Engineer: The target is a bacterial DUF4864 domain-containing protein.

Target sequence: MNITNSDAIAIRYVIERQLEAFQRDDTLGAFAFASPGIQTQFRTAENFMEMVRVSYPAVYRPRSVLFQNIINIHGKITQPVLLLGPDGVPVKALYVMERQPDITWKINGCVLLPVEAEFN

Starting minibinder: MTTKEAFKYAEDQIKKDPSGAFDAVLSLLNFLKDSDDNNEEIYEILKEALEYQKKQEGGEEGLKILVEEAKIFFS

The predicted pose of the binder on its target:
Amino acid sequence: MNITNSDAIAIRYVIERQLEAFQRDDTLGAFAFASPGIQTQFRTAENFMEMVRVSYPAVYRPRSVLFQNIINIHGKITQPVLLLGPDGVPVKALYVMERQPDITWKINGCVLLPVEAEFN
Amino acid sequence: MTTKEAFKYAEDQIKKDPSGAFDAVLSLLNFLKDSDDNNEEIYEILKEALEYQKKQEGGEEGLKILVEEAKIFFS
């Protein structure tokens, strides 16, 4: 799937707005950026926020955020973002993005990986 | 065993025994790697994610989430 520069801008906007919503503890606002599939999985905004708070501390309270180039993983438009967690430990977040019927973007997944500091 | 069956098996194992979630996810990833050479890129990504979760204290919830995220790449 080819994406445009305006798609890339829209994807970054969505992720930035959700990160800001976490900073404000705007539970409904953060949940609104999650895809329908994620919303069905967690059922309520409160369940979603609790999961993020417990399992994604670097997303919930990042000390710094660095966007990398968008990539395609098995047909999924993916935005890598380098996050510095509240404990000062970096993590790489792979945001799997989903285009909606109204041409907006939602976050369909966020896979956390260690930041590679070594070869093999 | 099919890919769908492997995911269901892993989910059922985690539900029955959350303390065994790491082993269930590892078994799932090994199945995916062994079943199709085209799964190599996804396997490597998910293996790194599994190793990240292994380092987290009380990471069973993160492992459940990882299984759901893995499905994104196979549906």

All structures and changes in binding here are predictions, not measurements.

What happens with I to Y at position 42 and A to V at position 49, in the binder's third helix?

Analyst: This mutant ranks far worse. Binder I42 originally rests against target H74, while A49 grazes target V111, L112 and L113. The larger side chains may crowd these sites, but the mutant has no reliable pose, and neither replacement can be singled out.

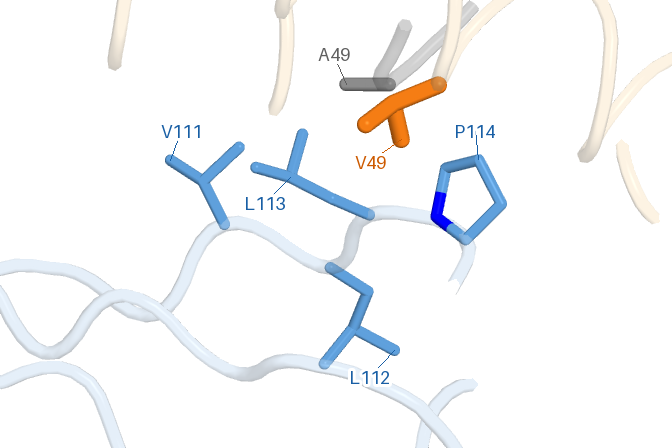
A to V at position 49, overlaid on the parent pose near target V111 to P114, with the old side chain gray, the new orange and target residues blue. The close-ups each come from a single predicted structure, whose polar contacts are dashed; some don't hold up in repeat predictions, and the text doesn't count them.

Engineer: What about E to M at position 68 and E to S at position 69, in the fourth helix?

Analyst: The ranking is essentially unchanged, so the parent sequence stays. Binder M68 extends its predecessor's contact with target Q41 to G37 and I38. Binder S69 retains a hydrogen bond to the target's C110 backbone, but loses the bond to Y56 and the contact with V111. The pose shifts, and gains may offset losses.

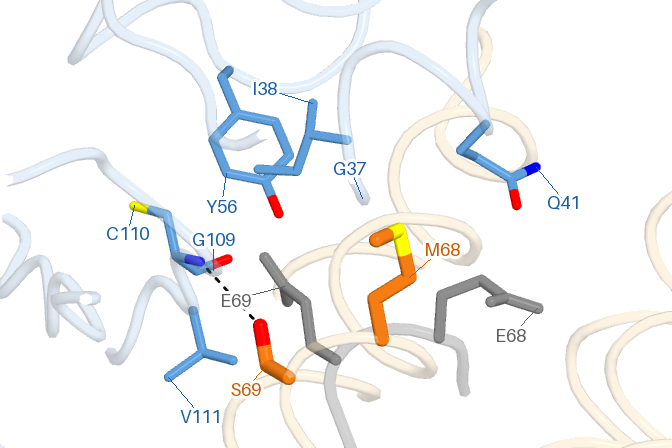
E to M at position 68 and E to S at position 69, near target Q41, Y56 and C110.

Engineer: And I to L at position 42 with E to I at position 61?

Analyst: The modelled interface improves, and this becomes the parent sequence. Binder L42 still lies against target H74, and I61, like the glutamate, only brushes target S55. Elsewhere, binder F74 reaches target H74 and binder S75 bonds to target K76 through its backbone, though binder I72 leaves K76. Neither replacement clearly accounts for the gain.

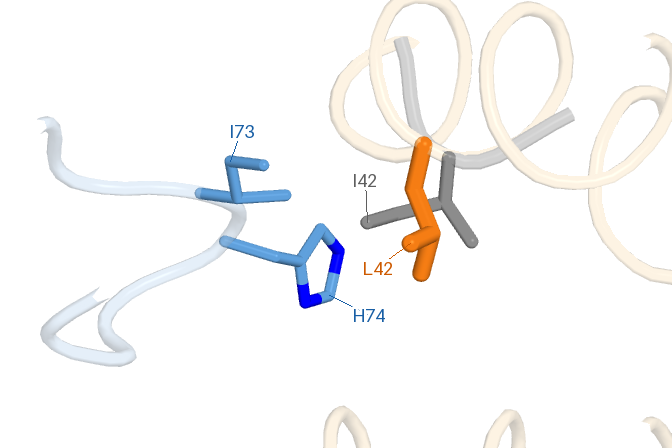
I to L at position 42, beside target I73 and H74.

Engineer: How about F to H at position 73 and S to Y at position 75, at the binder's C-terminal end?

Analyst: These are predicted to weaken binding sharply. Binder F73 had nestled among target I73, H74, K76 and V96, while S75 made its backbone bond to K76. A polar histidine may suit that partly hydrophobic site poorly, but no dependable pose emerges, and the tyrosine could also be responsible.

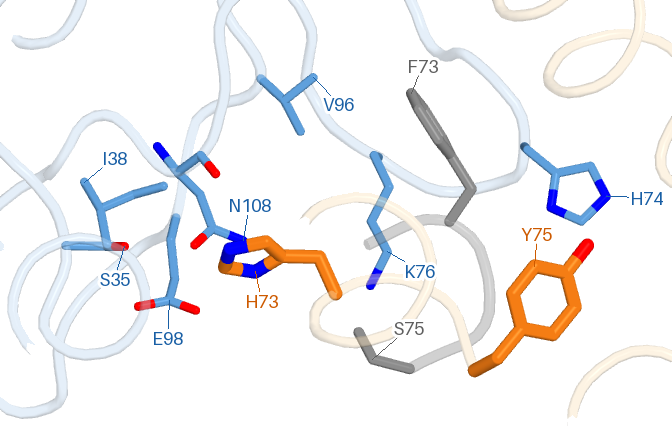
F to H at position 73 and S to Y at position 75, overlaid on the parent pose near target H74, K76 and V96.

Engineer: What of I to L at position 45 with E to K at position 68?

Analyst: The pair ranks much worse. Binder I45 contacts target I73 and L113, whereas leucine trades I73 for V111. Binder K68 still touches target Q41, with the opposite charge. Either the altered branching or the charge reversal could be costly.

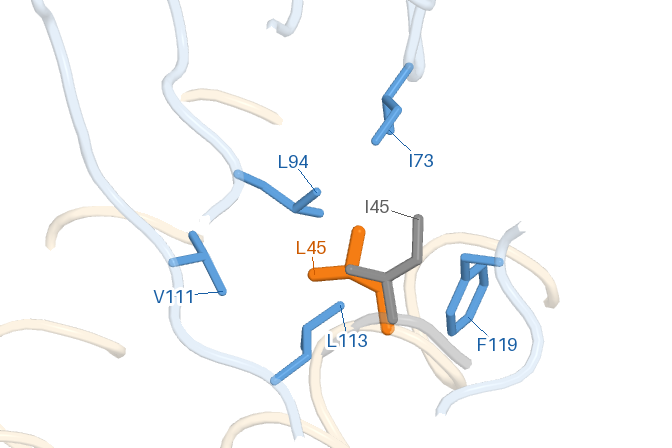
I to L at position 45, among target I73, L94, V111 and L113.

Engineer: And E to T at position 68 alone?

Analyst: Predicted binding is about the same, and the parent sequence stands. Threonine rests against target Q41 as glutamate does, suggesting that this contact needs no negative charge.

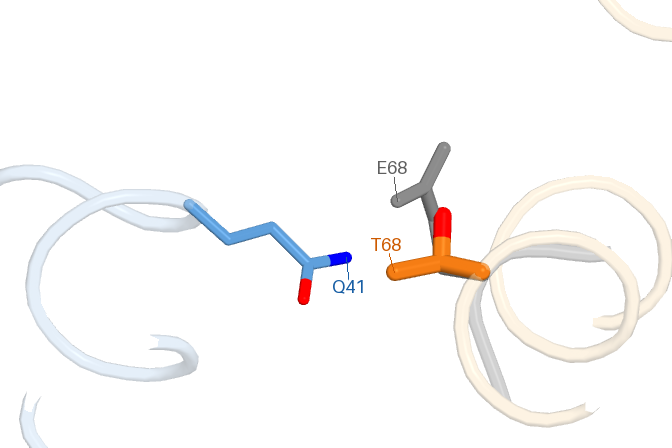
E to T at position 68, next to target Q41.

Engineer: What does N to Y at position 38, in the third helix, do?

Analyst: It ranks worse. Binder N38 grazes target H74, but tyrosine finds no lasting partner. Despite some new packing elsewhere, hydrogen bonds vanish between binder N39 and target H74, and between binder E69 and target Y56. The ring probably disturbs the fit.

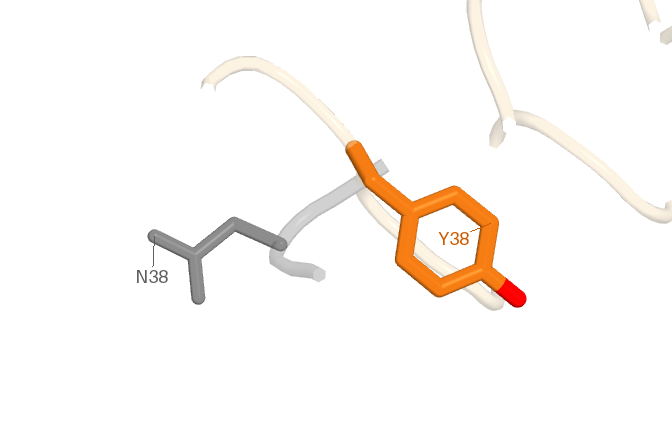
N to Y at position 38, with the old binder overlaid on the new pose.

Engineer: And E to L at position 41, a turn along?

Analyst: The modelled interface deteriorates badly. Binder E41 skims target N72 and H74, while leucine instead meets F119 near the target's end, and binder I72 loses target N108. This edge may prefer a polar residue, though the contacts hardly explain so large a drop.

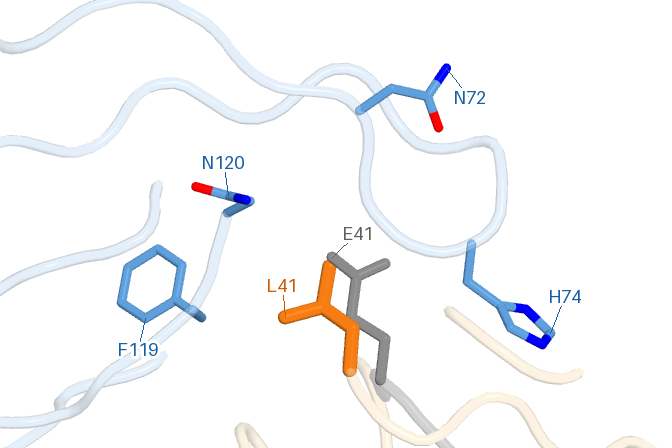
E to L at position 41, near target N72, H74 and F119.

Engineer: How does I to N at position 65, in the fourth helix, fare?

Analyst: It is predicted to strengthen binding and is carried forward. Binder I65 lies against target M51 and Y56. Asparagine keeps the M51 contact and hydrogen-bonds to target Q41 and Y56, so its amide seems to satisfy polar groups that isoleucine cannot. Binder Q53 and Q56 also engage target S55, and binder G58 forms a backbone bond with target V54, although binder F74 and S75 lose contacts.

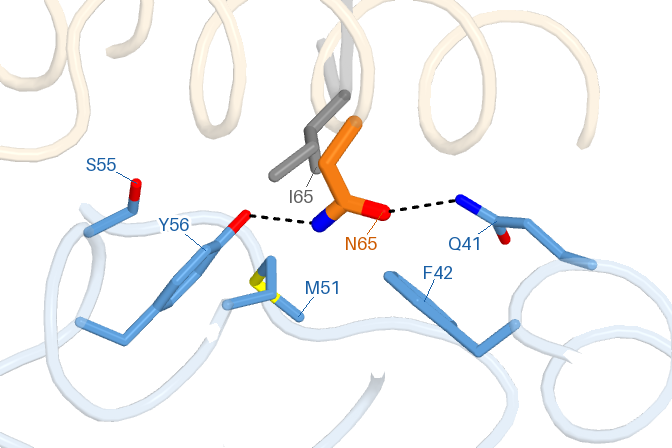
I to N at position 65, among target Q41, M51 and Y56.

Engineer: What about G to A at position 58, in the loop before that helix?

Analyst: That ranks far below the parent sequence. Glycine's backbone bond to target V54 goes, leaving alanine only brushing V54 and S55, and binder Q53 and Q56 lose target S55. The loop probably needs a backbone shape or close approach that glycine allows.

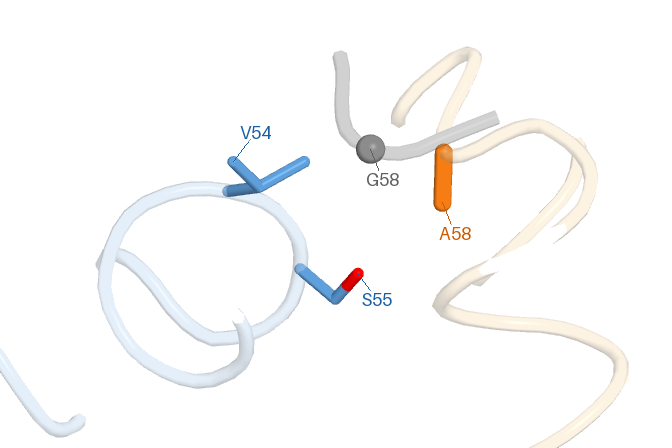
G to A at position 58, beside target V54 and S55.

Engineer: And E to S at position 69, by itself?

Analyst: The modelled interface deteriorates. Binder E69 bonds to target Y56 and the C110 backbone and rests on V111, but serine now scarcely reaches them. In the earlier, neutral pairing, serine kept the C110 bond, so losing it may be what matters.

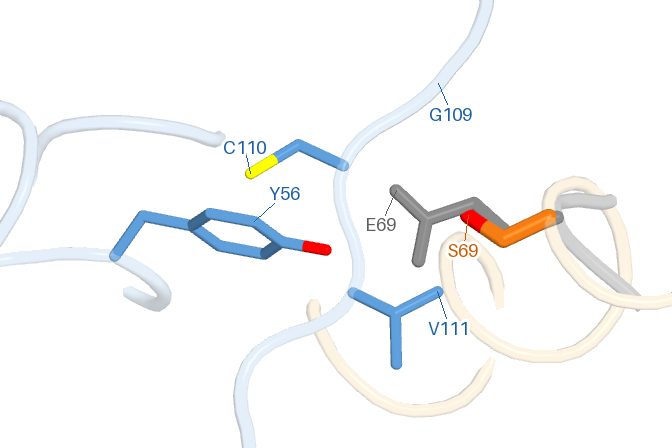
E to S at position 69, near target Y56, C110 and V111.

Engineer: What follows from Q to M at position 53 and I to R at position 61?

Analyst: Binding is predicted to weaken greatly. Binder M53 touches target P114 but cannot make glutamine's bond to the target's S55 backbone. Binder I61 by now sits on target M51 and V54, a nonpolar patch that arginine fails to hold. Bonds from binder G58 and N65 to target V54 and Q41 also go. Either replacement could be unsettling this region.

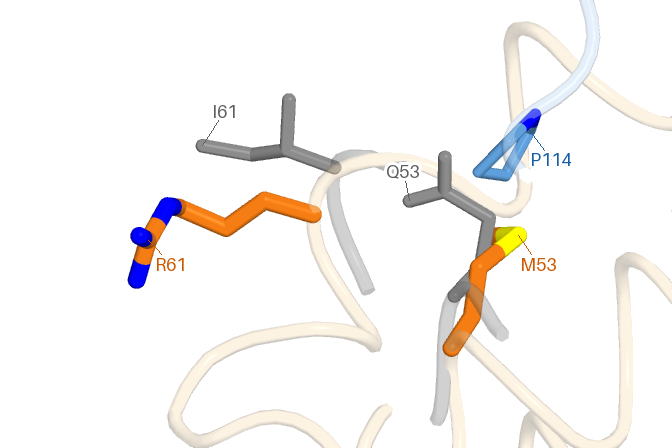
Q to M at position 53 and I to R at position 61, with target P114 and the old binder overlaid on the new pose.

Engineer: And E to G at position 48 with E to N at position 69?

Analyst: This mutant ranks better and becomes the parent sequence. Binder E48 lies near target E116, so glycine, which only skims target L112 to P114, may relieve repulsion. Binder N69 gives up the bond to target Y56 but keeps the C110 backbone bond and V111 contact. Their separate contributions are unknown.

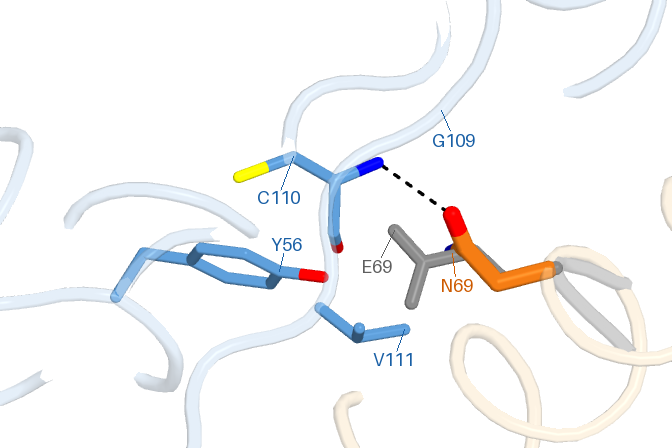
E to N at position 69, near target Y56, C110 and V111.

Engineer: What about A to S at position 49?

Analyst: The ranking hardly moves, so alanine stays. Where it merely grazes the target strand, serine adds a hydrogen bond to the backbone of target L112, and binder Y52 regains target P114. The bond may only repay the cost of taking the hydroxyl out of water.

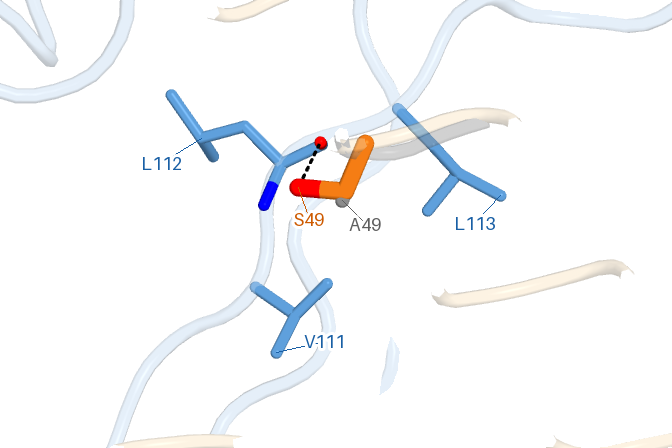
A to S at position 49, beside target V111, L112 and L113.

Engineer: And E to D at position 41 with L to F at position 46?

Analyst: The modelled interface is about as good as before, and neither is kept. Binder D41 bonds to target H74, where glutamate now has no stable contact, and binder F46 presses on target V111, which leucine only brushes. Binder F73 loses its packing against target H74, perhaps cancelling those gains.

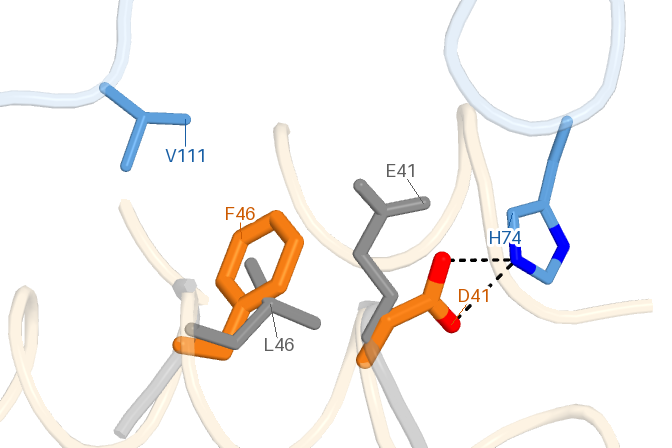
E to D at position 41 and L to F at position 46, with target H74 and V111.

Engineer: How does L to F at position 42 do?

Analyst: It ranks worse. The ring adds target I73 to leucine's contact with H74, but binder N38 loses its backbone bond to H74, and binder F73 loses packing on target H74 and K76. The extra bulk probably displaces its neighbours, consistent with the earlier mutant containing tyrosine here.

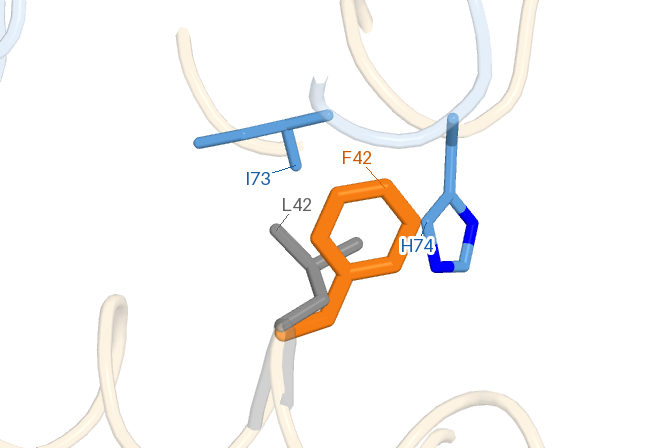
L to F at position 42, against target I73 and H74.

Engineer: Which design is best overall?

Analyst: The one carrying L42, G48, I61, N65 and N69, which ranks far better than the start and has a confidently predicted interface.

Final sequence: MTTKEAFKYAEDQIKKDPSGAFDAVLSLLNFLKDSDDNNEELYEILKGALEYQKKQEGGEIGLKNLVENAKIFFS

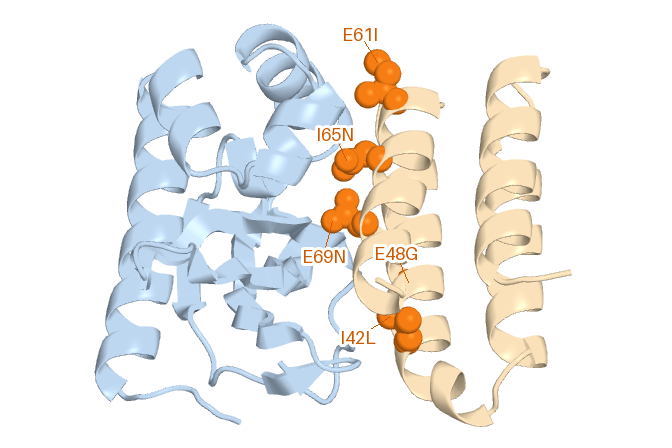
The final complex, with the target pale blue, the binder pale orange and side chains that differ from the start as orange spheres.

Engineer: What does this target want from a binder?

Analyst: The predictions favor hydrophobic side chains along the target's strands: binder I45 on target I73 and L94, binder Y52 on target V91 and L112, and binder F73 among target I73, H74, K76 and V96. Beside target H74, they favor a medium aliphatic residue at binder position 42, with hydrogen bonds from binder N38 and N39.

They also favor polar partners: asparagine at binder position 65 for target Q41 and Y56, and a side chain at 69 that reaches the target's C110 backbone. Near target M51, V54 and S55, the preferred binder has glycine at 58, supported by Q53 and a nonpolar I61, though those two are not tested singly.

On the binder, the predictions argue against aromatic bulk at 38 or 42, leucine at 41, alanine at 58, serine alone at 69 and, tentatively, negative charge at 48 facing target E116. Extra contacts appear to help only when the neighbouring ones survive.